# Side-chain changes in a minibinder against an aphid hydroxylase

The target was mitochondrial 5-demethoxyubiquinone hydroxylase from Aphidinae.

Target sequence: MVVQKMTSSRIIFQRGLHGANKKLDSLIRVNHAGELGADRIYAGQMAVLGNSSVGPKIKHMWEQEKVHRNKFEQLITQNRVRPSLLFPLWHCAGYVLGAGTALMGPKAAMACTVAVETVIVEHYNDQLRDLMDDPEADKELLETIKKFRDEEQEHHDCGIDHGAEQAPFYDALTKVIKTGCKVAIEVAKRV

Starting binder sequence: MDDAFDPDSPVGRAVRRLRRALRRGDAADPLLDDLIDAYIDSGGLDDPVATAYLRYLLRAYRAQ

The predicted pose of the binder on its target:
């Protein structure tokens, strides 16, 4: 006599999700997707500009994004968070954006950095405000998000210092990239 | 908690600036972020009374 556990599996699945902090899961998922995207943007920029005078700055920023990405991958495992189902899309889109803007020249690559980091800093600031209001929020998570936000602000400032605002069509270019990033964040929160 | 809010400290200055902005109805977003930064940097997350006060300011900001 073989009894299938269809009902038991559904009940166990629902009880596991019922006990999870959905805000924490969404935060980890969306931050992982964002840091994955940033990692791939810098990888694409390195492929084009790695041997240029700005290459060492791009490499430094890329190494910091790898640390950020790895941290959220650890949190995914530790908290059993489902990673974004659109992982291949974020992986490809970031690289294409990074390489594409770098092919337009180093100032356009820096404008891409400035636009992306502006959106990420705003996103992390929103999360810090939400976590500060949550009495159950983990202290280490707050400190991690603040540290990463500070490093993304440094990347933004590096882009400004290296000519981002002198990129051709800077206002239009950054507006398009910012809008795309904001849409991607909203999709990643759900998927 | 008055001693933890030394008016000459970064946290104390950020609190005063934020409270002034909230009373005037001015834009307070960067001042709130500055306060959160100063508070975390000072180790204030380990102080439940100070954290409750920060949450009060945050709620006042969000009701604006």
């Amino acid at each position: 006599m073989v009894v299938q556990k269809m009902t038991s599996s559904r009940i166990i699945f629902q009880r596991g999700l019922h006990g999870a902090n959905k805000k924490l899961d969404s935060l980890i998922r969306v931050n992982h997707a964002g840091e994955l995207g940033a990692d791939r943007i810098y990888a694409g920029q390195m492929a084009v500009l790695g041997n240029s005078s700005v290459g060492p700055k791009i490499k430094h920023m890329w190494e910091q994004e790898k640390v950020h990405r790895n941290k959220f991958e650890q949190l995914i495992t530790q908290n059993r968070v489902r990673p974004s189902l659109l992982f291949p899309l974020w992986h490809c889109a970031g690289y294409v954006l990074g390489a594409g803007t770098a092919l337009m020249g180093p100032k356009a690559a820096m404008a891409c950095t400035v636009a992306v980091e502006t959106v990420i800093v705003e996103h992390y600031n929103d999360q810090l405000r939400d976590l500060m209001d949550d009495p159950e929020a983990d202290k280490e998570l707050l400190e991690t998000i603040k540290k990463f936000r500070d490093e993304e602000q440094e990347h933004h400032d590096c882009g400004i210092d290296h000519g981002a605002e002198q990129a051709p069509f800077y206002d239009a270019l950054t507006k398009v990239i910012k809008t795309g990033c904001k849409v991607a964040i909203e999709v990643a929160k759900r998927v | 908690m008055d001693d933890a809010f030394d008016p000459d400290s970064p946290v104390g200055r950020a609190v005063r600036r934020l409270r002034r902005a909230l009373r005037r109805g001015d834009a307070a977003d960067p001042l709130l972020d500055d306060l959160i930064d100063a508070y975390i940097d000072s180790g204030g997350l380990d102080d439940p009374v100070a954290t409750a006060y920060l949450r009060y300011l945050l709620r006042a900001y969000r009701a604006q």

All structures and binding outcomes below were computed predictions, not measurements.

## D46E and R59H

The first mutant combined D46E and R59H and ranked about level with the starting sequence, which remained the parent. In a binder loop, D46 had only grazed target K139, whereas the longer E46 packed against it and formed a salt bridge. On helix 3, H59 replaced the salt bridge between R59 and target D133 with a hydrogen bond and packing. A gain at one site may have offset a loss at the other, or neither change may have mattered much.

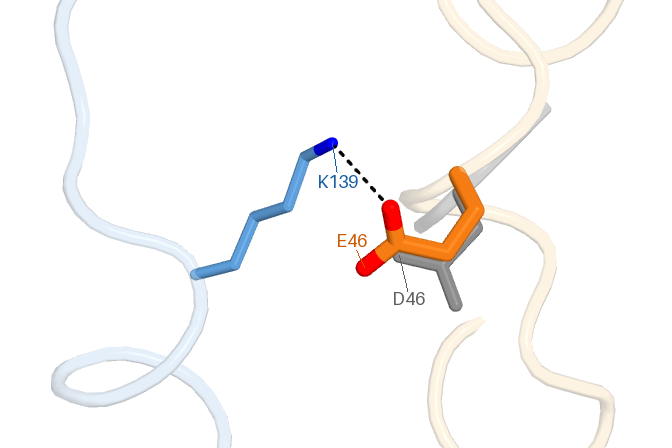
D46E beside target K139, with the old side chain in gray, the new one in orange and the target residue in blue. Dashes in these pictures mark polar contacts in a single prediction; a bond that most other predictions lack is treated as absent in the text.

## I36V

With I36V, the design became a poorer predicted binder, and the change was dropped. I36, on helix 2, had rested against target L128, R129 and M132. The mutant could not be placed reliably on the target, so its contacts were unknown. Valine is one carbon smaller and may have filled this largely nonpolar patch less well.

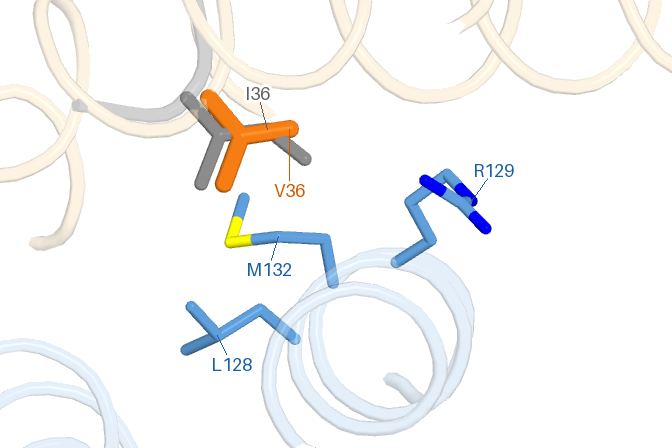
I36V with target L128, R129 and M132.

## A4P and D29L

Together, A4P and D29L produced a large predicted gain. Binder position 4, in a loop, made no lasting contact with the target as either residue. On helix 2, D29 had only brushed target R129, while L29 packed against it. Arginine has a hydrocarbon stem beneath its charged tip, so a leucine can be a suitable neighbor. The contacts pointed to D29L, although this mutant alone could not separate the changes. Both entered the parent sequence.

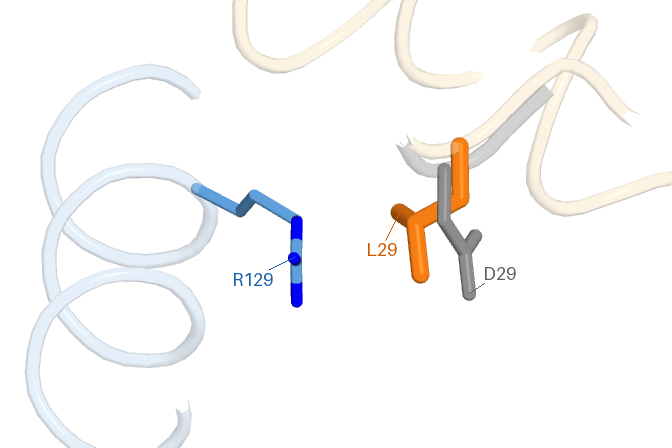
D29L next to target R129.

## L58Q

The L58Q mutant ranked lower than the parent sequence and was set aside. L58, on helix 3, had lain against target R129 and D133. Q58 still packed against R129 and hydrogen-bonded to its backbone, but no longer rested on D133. The new bond apparently did not repay the lost packing and the cost of taking a polar amide out of water.

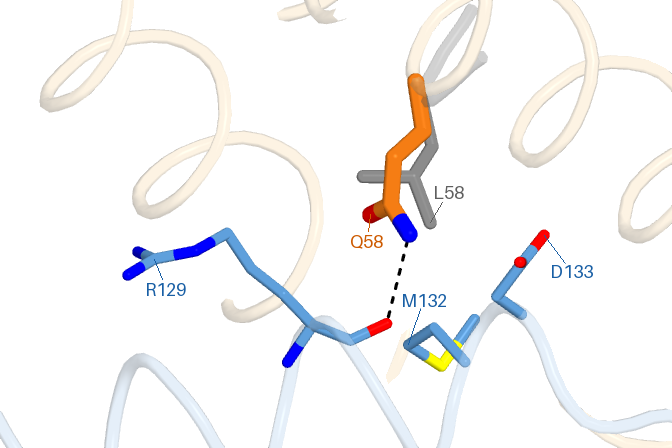
L58Q among target R129, M132 and D133.

## L29Q

Changing the binder by L29Q left the modelled interaction about as strong as before, and the parent sequence kept leucine. Q29 packed against target R129 just as L29 had. This suggested that the position did not strictly need a hydrophobic residue, and that an uncharged side chain with enough reach could serve.

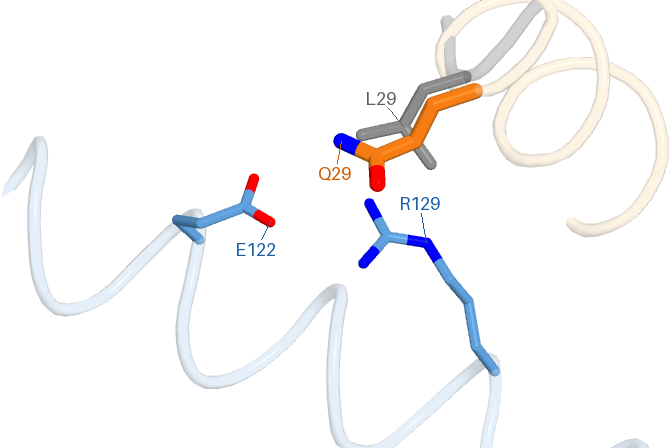
L29Q with target E122 and R129.

## L32K and R62M

The pair L32K and R62M was inferior by the score and was not kept. L32 had packed against target R129, but K32 found no stable contact, perhaps because both were positively charged. R62 had formed salt bridges with target D130 and D133, whereas the neutral M62 merely skimmed R129.

Farther away, binder L45 lost its packing against target K139 and L142, and binder D46 lost the salt bridge to K139 that it had in the parent. Either change, or both, could have caused the decline.

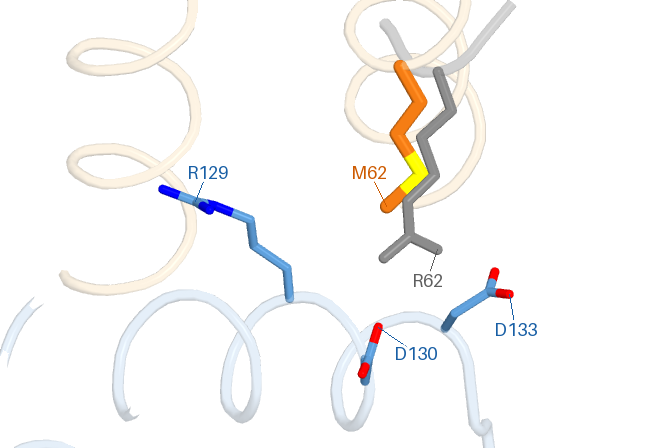
R62M with target R129, D130 and D133.

## L54V

L54V made the modelled interaction much stronger and joined the parent sequence. Both side chains packed against target M132 from helix 3, so the local contact did not explain the result. The differences lay elsewhere: binder D46 gained packing against target K139, and binder R59 gained packing against target D133 and a hydrogen bond to its backbone. The smaller valine may have let the binder settle more closely onto the target.

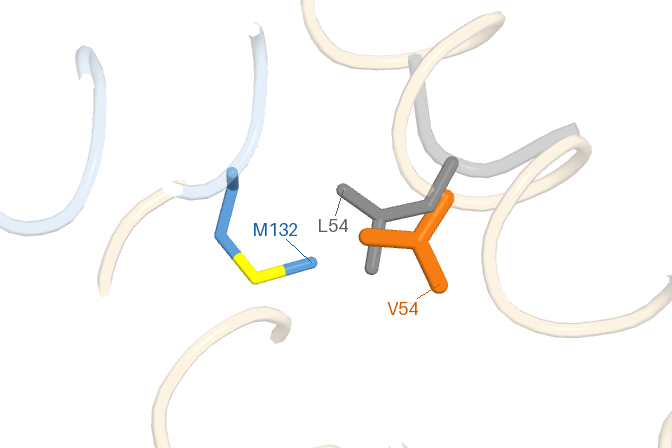
L54V beside target M132.

## L29D

L29D, which restored the starting residue, ranked far lower, so leucine stayed. D29 still packed against target R129, but packing disappeared between binder I40 and target E143, binder L45 and target M132, and binder D46 and target K139.

Because P4 remained, this mutant isolated position 29 and supported D29L as a source of the earlier gain. Aspartate might seem a natural partner for arginine, yet it formed no salt bridge here. Its short, charged side chain may have altered how the whole binder sat.

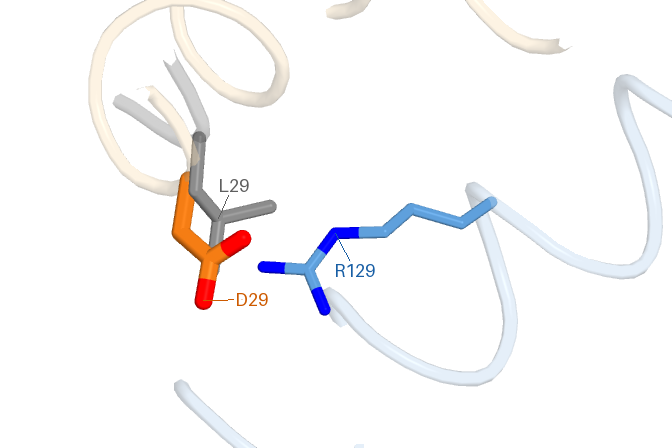
L29D next to target R129.

## R55G

A predicted loss followed R55G, and the parent sequence was retained. From helix 3, R55 had hydrogen-bonded to the backbone of target M132 and D133 and packed against D133 and P135. Glycine kept none of this. Binder D33 also lost its packing against target N125, and binder R59 its hydrogen bond to the D133 backbone. Arginine probably suited the end of this target helix, where backbone carbonyls tend to be exposed, and glycine may also have loosened the binder's own helix.

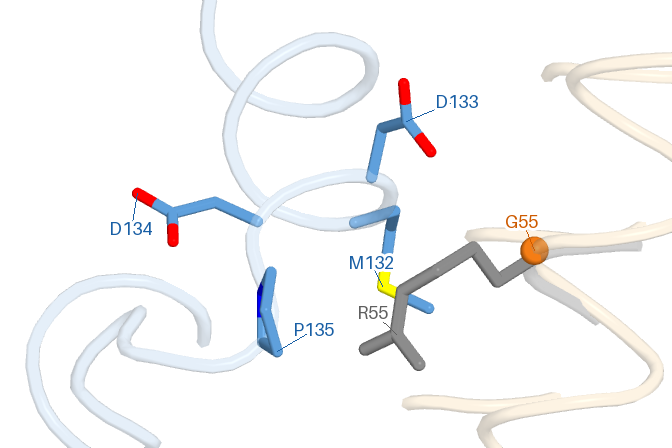
R55G with target M132, D133, D134 and P135.

## L32A

The L32A mutant was a much poorer predicted binder and was discarded. Unlike leucine, alanine had no steady hold on target R129. Binder I36 gained packing against target L128, but on helix 3, V54 came away from target M132, and L58 from target R129 and D133. The bulk of L32 therefore seemed to help position neighboring parts of the binder, beyond making its own contact.

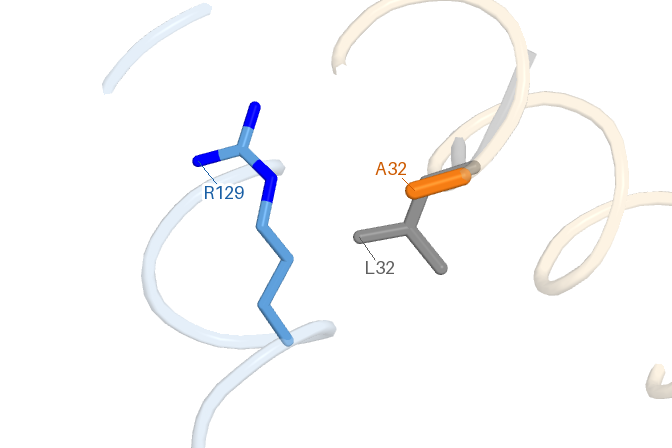
L32A beside target R129.

## I40Q and D46E

Combining I40Q with D46E caused a large predicted loss, and neither was carried forward. In the parent sequence, I40 had packed against target E143 and K146, while D46 had packed and formed a salt bridge with target K139. The mutant's placement was too uncertain for its contacts to be read. D46E had appeared earlier in a mutant that ranked level, which cast suspicion on the polar Q40, but that was in a different background and did not settle the cause.

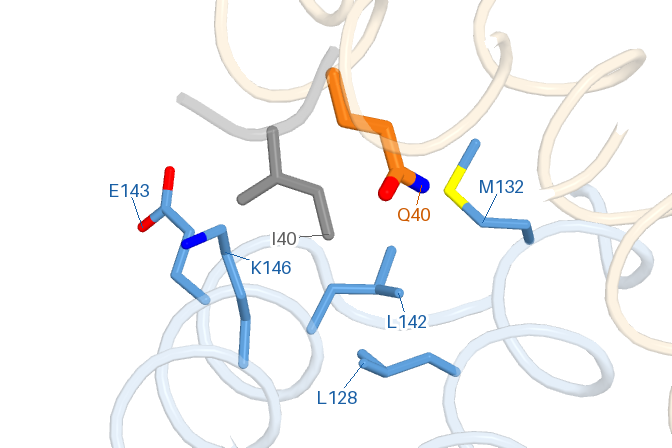
I40Q, with the mutant laid onto the parent's pose, among target L128, M132, L142, E143 and K146.

## R55W

R55W made the modelled interaction far weaker, so arginine remained. Tryptophan packed against target D133 but lacked the backbone hydrogen bonds of R55 and its contact with target P135. Binder I40 also lost packing against target E143, L58 lost it against target R129, and R59 no longer bonded to the D133 backbone. Taken with R55G, this suggested that bulk could not replace the flexible reach and hydrogen-bond donors of arginine.

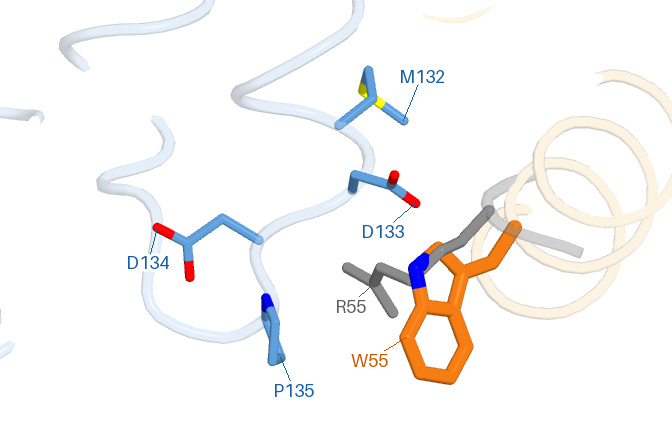
R55W with target M132, D133, D134 and P135.

## L58I

The ranking hardly moved with L58I, and the parent sequence stayed as it was. L58 had touched target R129, M132 and D133, whereas I58 packed only against M132. Compared with the glutamine result, this suggested that nonpolar character mattered more here than the exact set of neighbors.

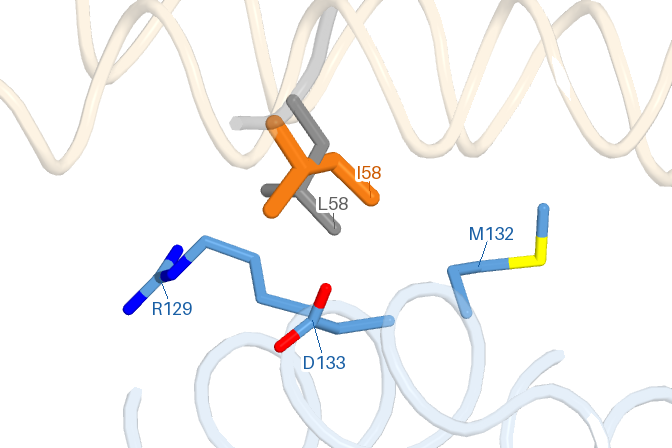
L58I among target R129, M132 and D133.

## R59T

By the score, R59T was far inferior, and it was not adopted. R59 had engaged target D133 through a salt bridge, packing and a backbone hydrogen bond, while the short, neutral T59 scarcely reached it. Binder R55 also lost its bond to the D133 backbone, and binder L58 its packing against target R129. Histidine had kept hold of D133 in the first mutant, so the loss of close contact may have mattered as well as the loss of charge.

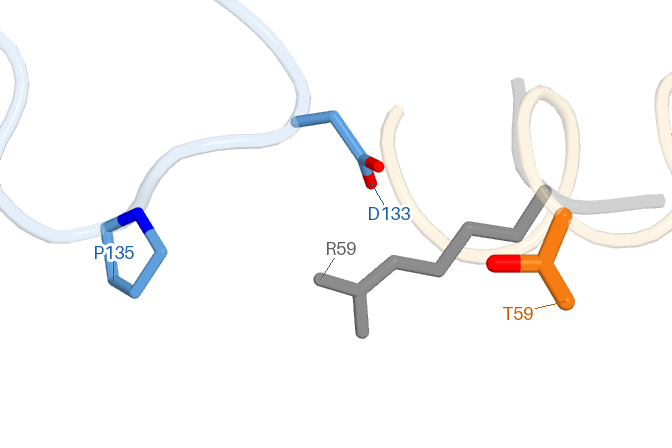
R59T with target D133 and P135.

## Y39L

The Y39L mutant ranked higher and became the parent sequence. On helix 2, tyrosine and leucine both packed against target M132, so the contacts offered no clear explanation. A smaller aliphatic side chain may simply have fitted the methionine better than the aromatic ring did.

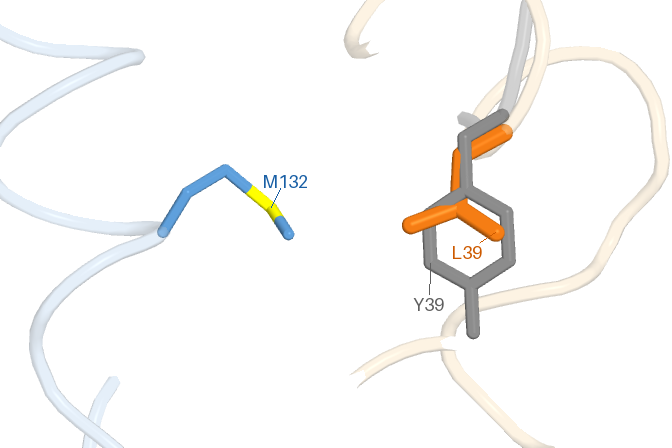
Y39L beside target M132.

## I40Y

I40Y gave a poorer predicted binder, and isoleucine was kept. In this parent, I40 packed against target K146, while Y40 reached both E143 and K146. Binder D37 also ceased to lie close to the like-charged target D150. Both differences looked favorable and did not account for the loss. Together with the I40Q mutant, the result hinted that a compact, nonpolar side chain fitted this position best.

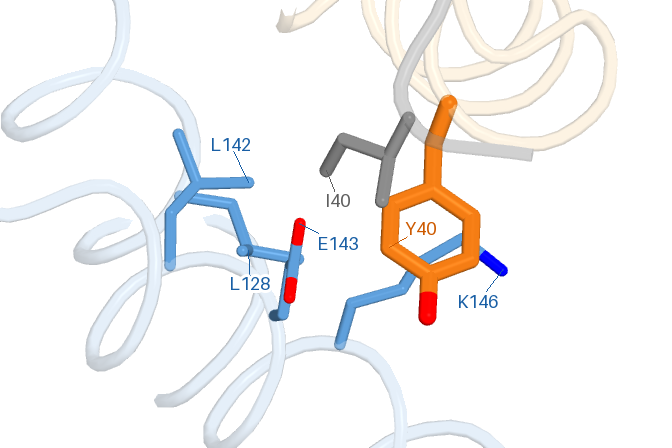
I40Y among target L128, L142, E143 and K146.

## A4P, D29L, Y39L and L54V combined

The best design overall carried A4P, D29L, Y39L and L54V. It ranked far higher than the starting sequence, and its interface was predicted with confidence.

Final binder sequence: MDDPFDPDSPVGRAVRRLRRALRRGDAALPLLDDLIDALIDSGGLDDPVATAYVRYLLRAYRAQ

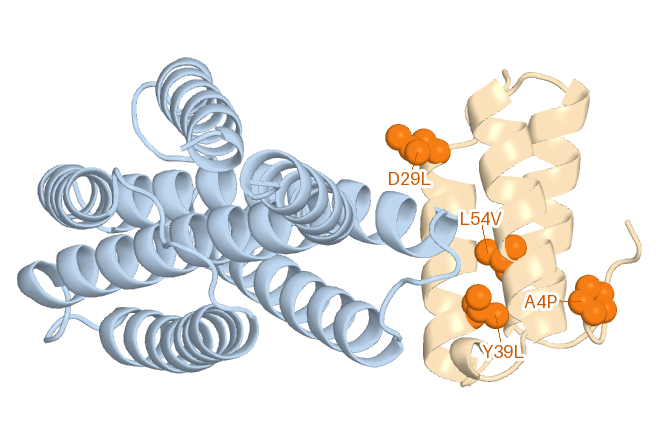
The whole final complex, with the target in pale blue, the binder in pale orange and the side chains that differ from the start as orange spheres.

## What this target wants from a binder

The predictions favored aliphatic side chains around target M132, supplied by binder I36, L39, L45, V54 and L58. The preferred size depended on the position: valine beat leucine at 54 and leucine beat tyrosine at 39, but isoleucine beat valine at 36. Beside target R129, binder position 29 did well with leucine or glutamine. Leucine was also preferred at 32, although it was not among the final model's direct contacts, and isoleucine at 40, against target K146.

Around this packing, the favored designs matched the target's charges. Binder R55 and R59 held the region around target D133, including its backbone, and binder R62 paired with target D130 and D133. Binder D33, D37, D41 and D46 formed salt bridges with target R129, R149, K146 and K139, respectively, though neither these acids nor R62 were changed alone.

The predictions argued against aspartate at binder position 29, alanine at 32, tyrosine at 40, glutamine at 58, and replacements at 55 or 59 that gave up hydrogen bonding to the target. They also showed that an added contact need not bring a gain, so each change is best judged across the whole interface.